# Designing a minibinder against Vibrio MshN

The target was the MSHA biogenesis protein MshN from an unclassified Vibrio, possibly a single domain of it.

Target sequence: MIVEQVELTPTQLADKAQSRAKKALDANDLASAINYYNDALRYTPRDSQVRQKLVALYYGKGEVRKAVDLLQKGIALSQDDMGLRIALTKLLLKEKQNTAALTPLVYLPSNPTVEYLSLRAVLAQKSAQDEMAQESYQKLVQLEPDNGRWWLGLGIQLERGFKLTQAAKVYQQALNKVGLSSQSQQFIRDRLALLSRLEEQTNAN

Starting binder: MSDEEIENQRKVKRLKKELKRLLKLYRKLKKEDPDSPETKKVKRQGEYVLIKIVFIKNPGGGLTEFLDDPFMDELSN

Folding the sequences together gives this model.
Amino acid sequence: MIVEQVELTPTQLADKAQSRAKKALDANDLASAINYYNDALRYTPRDSQVRQKLVALYYGKGEVRKAVDLLQKGIALSQDDMGLRIALTKLLLKEKQNTAALTPLVYLPSNPTVEYLSLRAVLAQKSAQDEMAQESYQKLVQLEPDNGRWWLGLGIQLERGFKLTQAAKVYQQALNKVGLSSQSQQFIRDRLALLSRLEEQTNAN
Amino acid sequence: MSDEEIENQRKVKRLKKELKRLLKLYRKLKKEDPDSPETKKVKRQGEYVLIKIVFIKNPGGGLTEFLDDPFMDELSN
């Protein structure tokens, strides 16, 4: 056999390896598929899509530490890759590591997506990271100003921070928006009634 | 529709049938003994079949789609 080869670019070599990986999966040859995806990632180490496919195979195989290590290496190579950070967060949540799941999202890249911010906001809120949650909801309101869920989240965070006048304004905005359940709308009305009574008590003093 | 798209639809259809069978078996085995080697084996088979479906349907990625799939909630107990 001639070992000599056509000179291919790294991208072309990665594409060939991916095609072989897909064929190995079709043939139920998981070990070969993993090897070929590793080859593809070796040629194009910053390819987020290849890395995520390899991570899925390791995770499905039960090799959770390897899956986490691969995502962390990808993040180290491409720190602004929101897809890798979201994937790591979701993997950690699936593994019930709720405290650790916020960590990949602490970093806030420029132009964060709605998906990144919404996950960051919810996890920060659950972890009592009030400033991070508020920051995330403020950016969400800017990106999707008609989405009542973001206004509701912001109102809750402002109320937790005792910014009650701002919270009331934000809650009123939320009621004028779309995407809120009847239960959420009733929650907002209840909070507004309470805040109105507190405002009357303050003004009476 | 391309020949590749038609073949992918056929693959997904076969894989969905297999996943349904594995889920039915998993539910039965889990009820009997959730920690048995047989229950764990069927769980992994189901996850592997789901991965293949997700990769065909999401050629540009697939990891978060796999993690978010409702069948993962059923498989992950």

Every structure and every effect on binding described here came from computation, and none from experiment.

1. According to the structural model, the binder mutations Lys52Gln and Ser76Asn together decreased binding. Lys52, in the second helix, had hydrogen-bonded to target Asn28, which glutamine only brushed. Position 76 stayed peripheral. Elsewhere, binder Tyr48 gained a hydrogen bond and binder Gly61 lost one. Neither mutation could be blamed alone, and the starting binder remained the template, the best design so far.

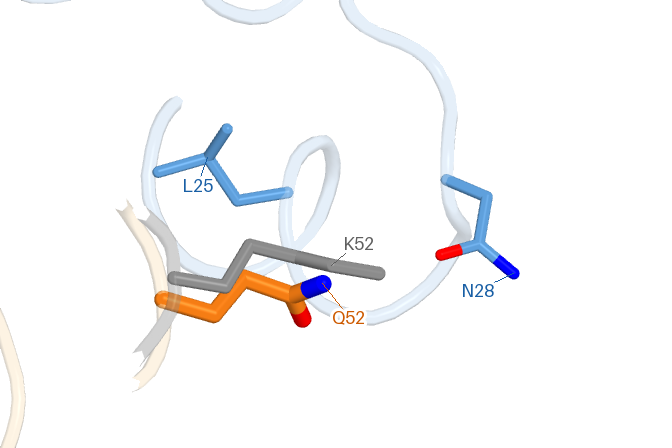
Lys52Gln beside target Leu25 and Asn28, with the old side chain gray, the new one orange and target residues blue. Each close-up shows one of several predicted models, with close polar atoms joined by dashes; a bond that most other predictions lack is treated as absent in the text.

2. In the Leu23Ile and Gly61Ala variant, predicted recognition of the target was better. Position 23 had no lasting target contact either way, and loop position 61 kept its backbone hydrogen bond to target Lys53. Nearby, binder Leu63 gained a bond to target Gln52 and packing against Leu91, and binder Thr64 reached target Ile86, although binder Phe55 left target Leu57. Both mutations entered the template.

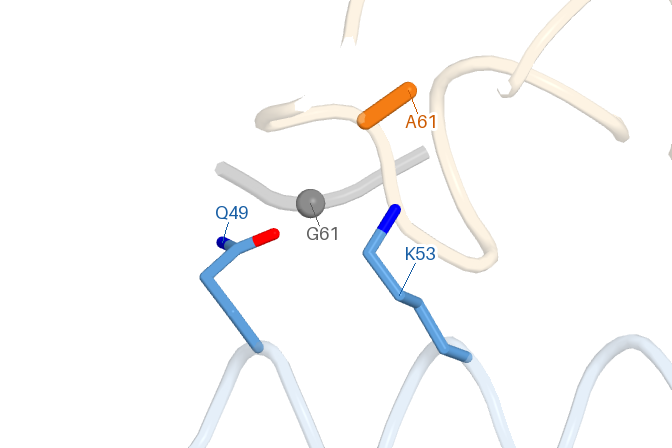
Gly61Ala with target Gln49 and Lys53.

3. Leu63Ile was worth a look, because it improved modelled binding. In the binder's third helix, both side chains lay against target Gln52, Val55 and Ala56. Isoleucine exchanged Ala87 and Leu91 for Tyr59, and its backbone hydrogen-bonded to that of Gln52. Branching closer to the main chain may have suited this largely nonpolar patch, and Ile63 was carried forward.

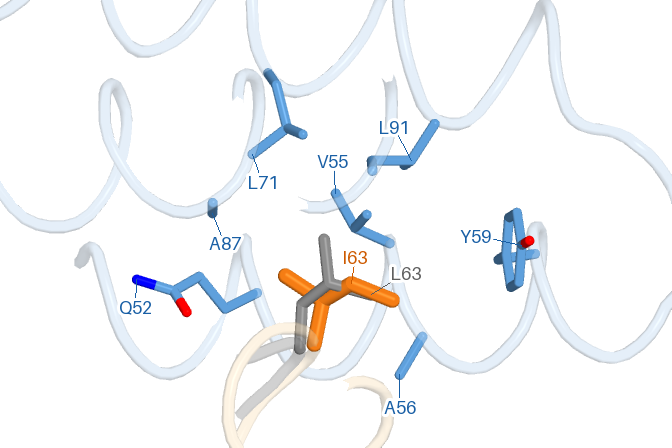
Leu63Ile among target Gln52, Val55, Ala56, Tyr59, Ala87 and Leu91.

4. With the template as the baseline, Lys20Arg kept predicted affinity about level. This swap in the first helix preserved the positive charge, and neither residue made lasting contact with the target. The template kept lysine.

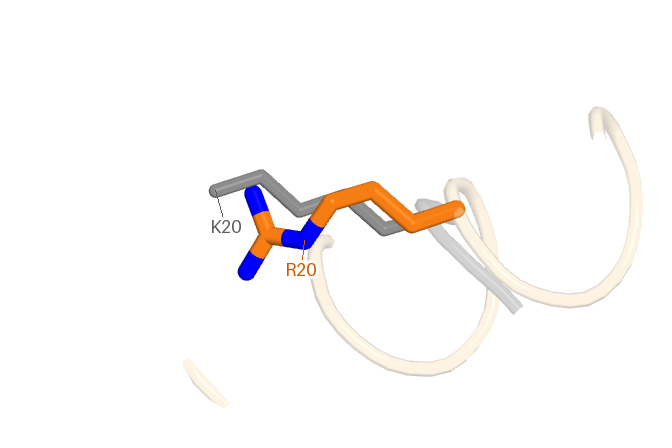
Lys20Arg, with no target residue near enough to draw.

5. Relative to the template, the reversion Ala61Gly was predicted to bind worse. The backbone bond to target Lys53 survived, and binder Phe55 even regained target Leu57, so the contacts did not explain the loss. Alanine allows fewer backbone conformations than glycine and may have steadied the loop. This result suggested that Ala61 had contributed to design 2, and it stayed.

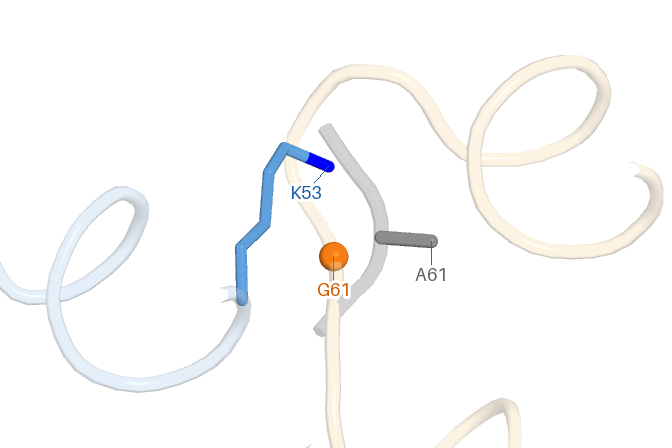
Ala61Gly beside target Lys53.

6. In the structural model, Ile51Phe with Pro59Tyr decreased binding sharply, leaving no reliable placement of the binder. Ile51 had rested on target Leu57, and the backbone of Pro59 had hydrogen-bonded to target Lys53. A larger ring at 51 might have crowded the interface, or losing proline might have loosened the loop. The two effects could not be separated, and both mutations were dropped.

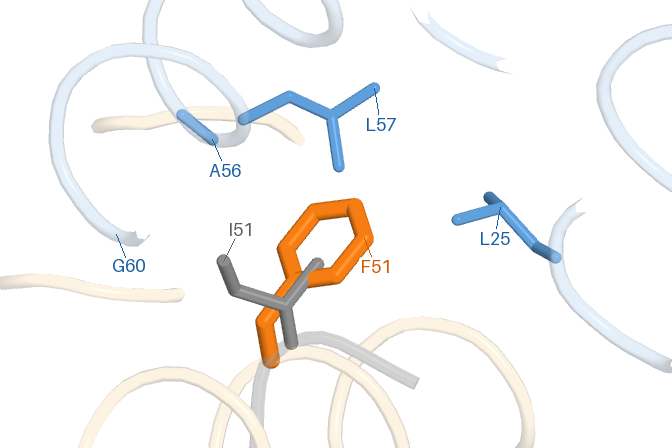
Ile51Phe near target Leu25, Ala56, Leu57 and Gly60.

7. In the Phe55Tyr variant, computed recognition was poorer. Phe55, in the second helix, had nestled against target Leu25, Lys53 and Ala56. Tyrosine hydrogen-bonded to the Lys53 backbone but lost Ala56, while binder Lys52 picked up target Leu25. The new bond apparently did not repay the cost of putting a hydroxyl into a greasy site, so phenylalanine stayed.

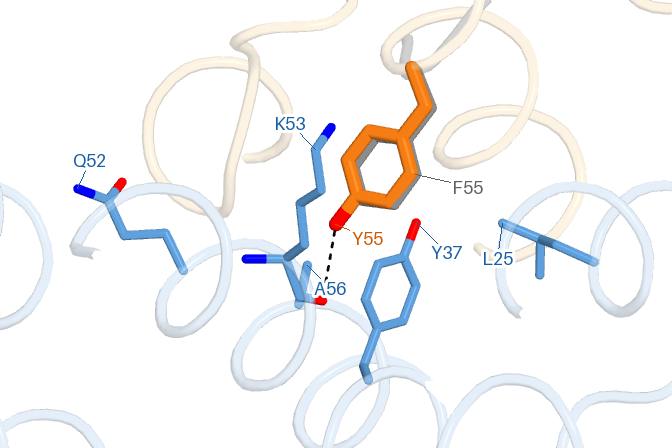
Phe55Tyr with target Leu25, Tyr37, Gln52, Lys53 and Ala56.

8. Phe55Met deserved a look, because it impaired predicted binding. Methionine held on to target Lys53 but lost both Leu25 and Ala56. Taken with tyrosine, this suggested that the site needed a broad, flat shape as well as nonpolar chemistry. The template was unchanged.

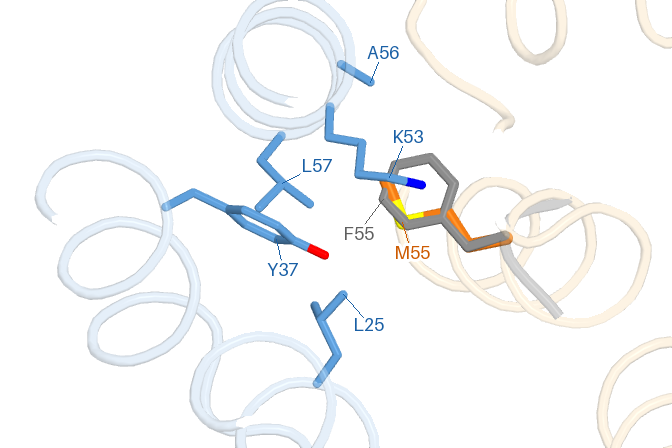
Phe55Met with target Leu25, Tyr37, Lys53, Ala56 and Leu57.

9. Against the template baseline, Lys52Asp lowered expected affinity greatly. The hydrogen bond to target Asn28 disappeared, and binder Phe55 slipped off target Ala56. Aspartate is short, and its negative charge may have been unwelcome near target Asp26 and Asp29. Like glutamine in design 1, it failed to replace lysine's bond, and Lys52 was retained.

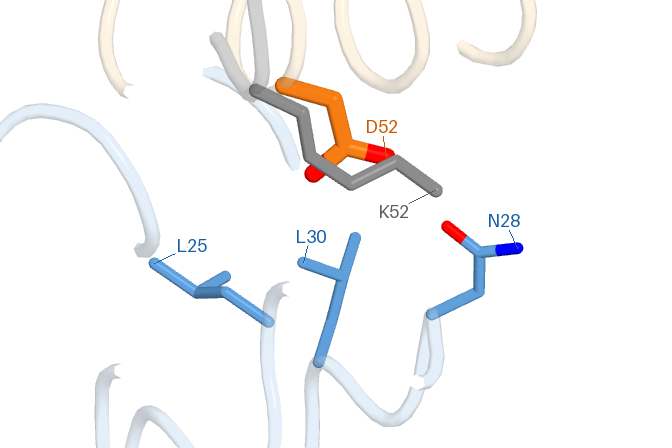
Lys52Asp near target Leu25, Asn28 and Leu30.

10. Relative to the template, Gly60Ile probably bound far worse, by the model's estimate. This loop glycine had only grazed target Gln49 and Lys53. Isoleucine packed against Gln49, and binder Lys52 gained target Leu25, so added contact did not account for the result. The loop may have needed a backbone shape that a bulky, branched residue adopts poorly. Glycine stayed.

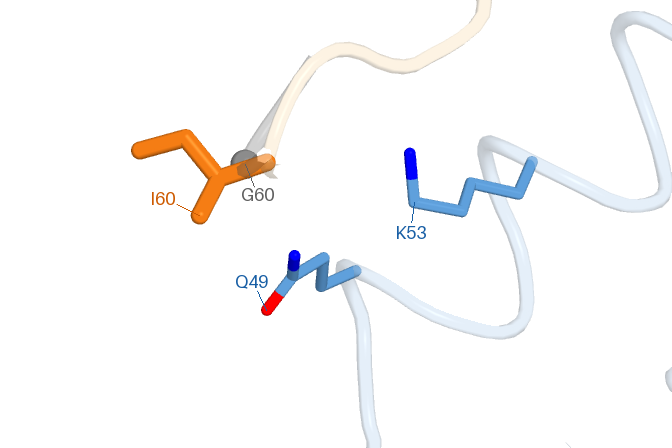
Gly60Ile beside target Gln49 and Lys53.

11. According to the structural model, Met72Phe increased binding. Methionine, in the fourth helix, had scarcely reached target Tyr59 and Lys94, whereas phenylalanine packed against both. Its ring plausibly offered a better surface for the tyrosine ring and the hydrocarbon stretch of the lysine. Phe72 joined the template.

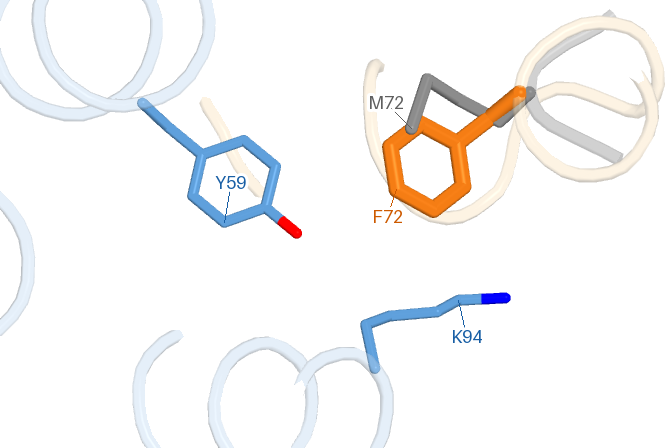
Met72Phe with target Tyr59 and Lys94.

12. In the Ile63Tyr and Asp73Pro variant, predicted recognition was much poorer, and the model could not settle on a bound arrangement. Ile63 had covered the patch around target Val55, and Asp73 had formed a salt bridge with target Lys94. Tyrosine may have been too large, while proline removed the charge and could have distorted the fourth helix. Either might have been responsible, and neither was kept.

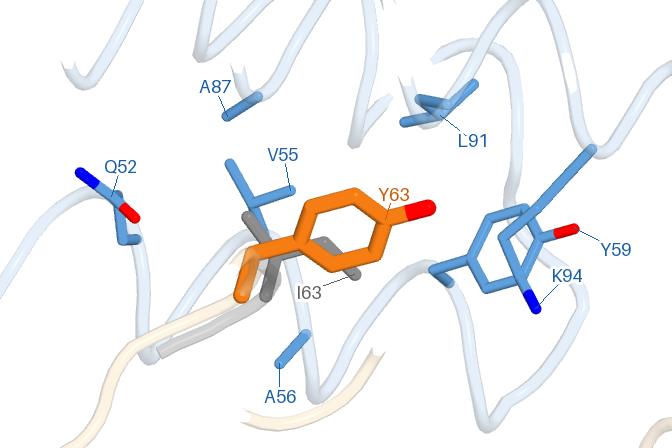
Ile63Tyr among target Gln52, Val55, Ala56, Tyr59, Ala87, Leu91 and Lys94.

13. The pair Asp35Asn and Tyr48Ile was worth examining, because it improved computed binding. Loop position 35 had no lasting target contact before or after. In the second helix, Tyr48 had touched target Leu25 and Leu30. Isoleucine kept Leu30 and added target Gly60, while binder Lys52 settled against Leu25. A compact side chain may have fitted more closely, but neither mutation was tried alone. Both were carried forward.

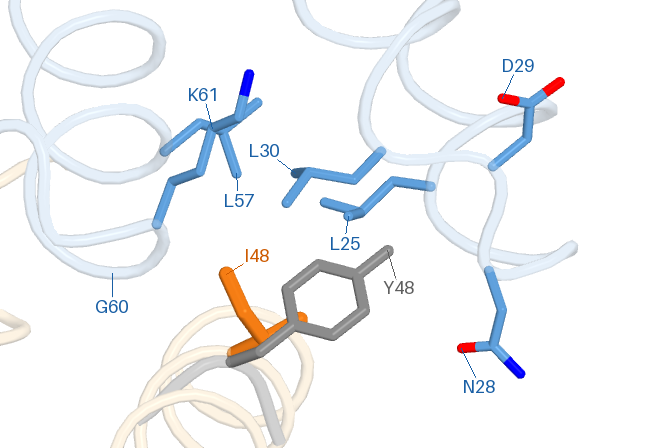
Tyr48Ile near target Leu25, Asn28, Leu30, Leu57, Gly60 and Lys61.

14. With the template as the baseline, Arg44Asp left modelled affinity essentially unchanged. Arginine had lain against target Lys61, whereas aspartate only skimmed target Gly60, Lys61 and Gly62. Tolerance of a charge reversal suggested that this position in the second helix contributed little. The template kept arginine.

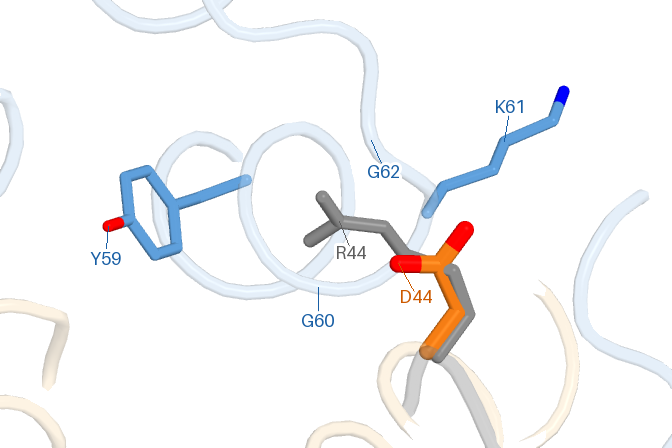
Arg44Asp beside target Tyr59, Gly60, Lys61 and Gly62.

15. Relative to the template, Phe55Ala with Ile63Leu was expected to bind worse. Alanine lost all of phenylalanine's packing, and binder Ala61 lost its bond to target Lys53. Leucine again traded target Tyr59 for Ala87 and Leu91, while binder Thr64 gained target Ile86 and Ala87. Designs 3, 7 and 8 suggested that both mutations could have hurt, though their shares were unknown. Both were discarded.

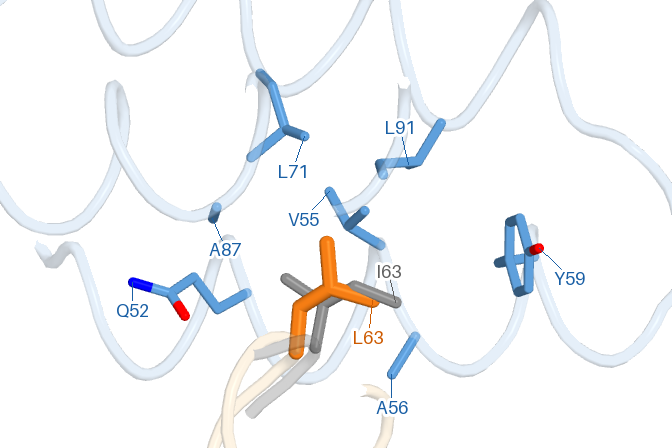
Ile63Leu among target Gln52, Val55, Ala56, Tyr59, Ala87 and Leu91.

Design 13 was therefore the best overall, carrying Leu23Ile, Asp35Asn, Tyr48Ile, Gly61Ala, Leu63Ile and Met72Phe. It was predicted to bind far better than the starting binder, with a confidently modelled interface.

Final binder: MSDEEIENQRKVKRLKKELKRLIKLYRKLKKEDPNSPETKKVKRQGEIVLIKIVFIKNPGAGITEFLDDPFFDELSN

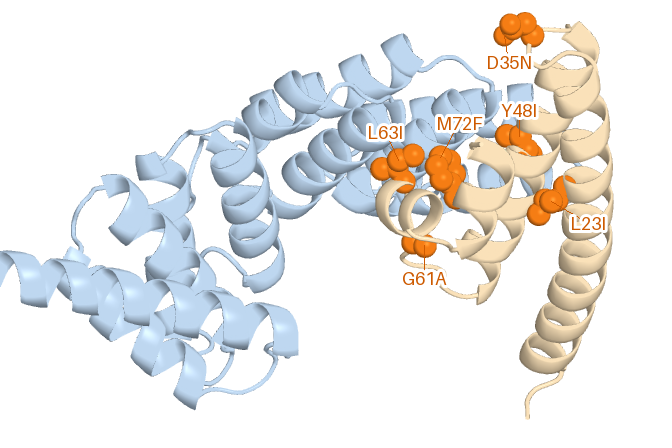
The final complex, with the target pale blue, the binder pale orange and the side chains that differ from the start as orange spheres.

For this target, the predictions favored well-fitted nonpolar side chains in two areas. Against target Leu25, Leu30, Ala56 and Leu57, the binder offered Ile48, Ile51 and Phe55, with phenylalanine preferred at 55 over tyrosine or methionine. Around target Tyr59, it offered Ile63, Phe66, Leu67 and Phe72, with isoleucine preferred over leucine at 63 and phenylalanine over methionine at 72. Between these areas, the favored loop kept Pro59, Gly60 and Ala61, presenting its backbone to target Lys53.

Among polar contacts, the predictions favored a long, positive lysine at binder position 52, reaching target Asn28. Binder Lys11, Asp68 and Asp73 formed salt bridges with target Asp26, Lys90 and Lys94, respectively, though none was tested alone. Binder positions 20 and 44 tolerated the mutations tried.

The predictions argued against aspartate at binder position 52, a bulky branched residue at 60, glycine at 61, and the pairs Ile51Phe with Pro59Tyr and Ile63Tyr with Asp73Pro. An extra contact or hydrogen bond was no guarantee of better modelled binding, and the fit of the side chain appeared to matter more.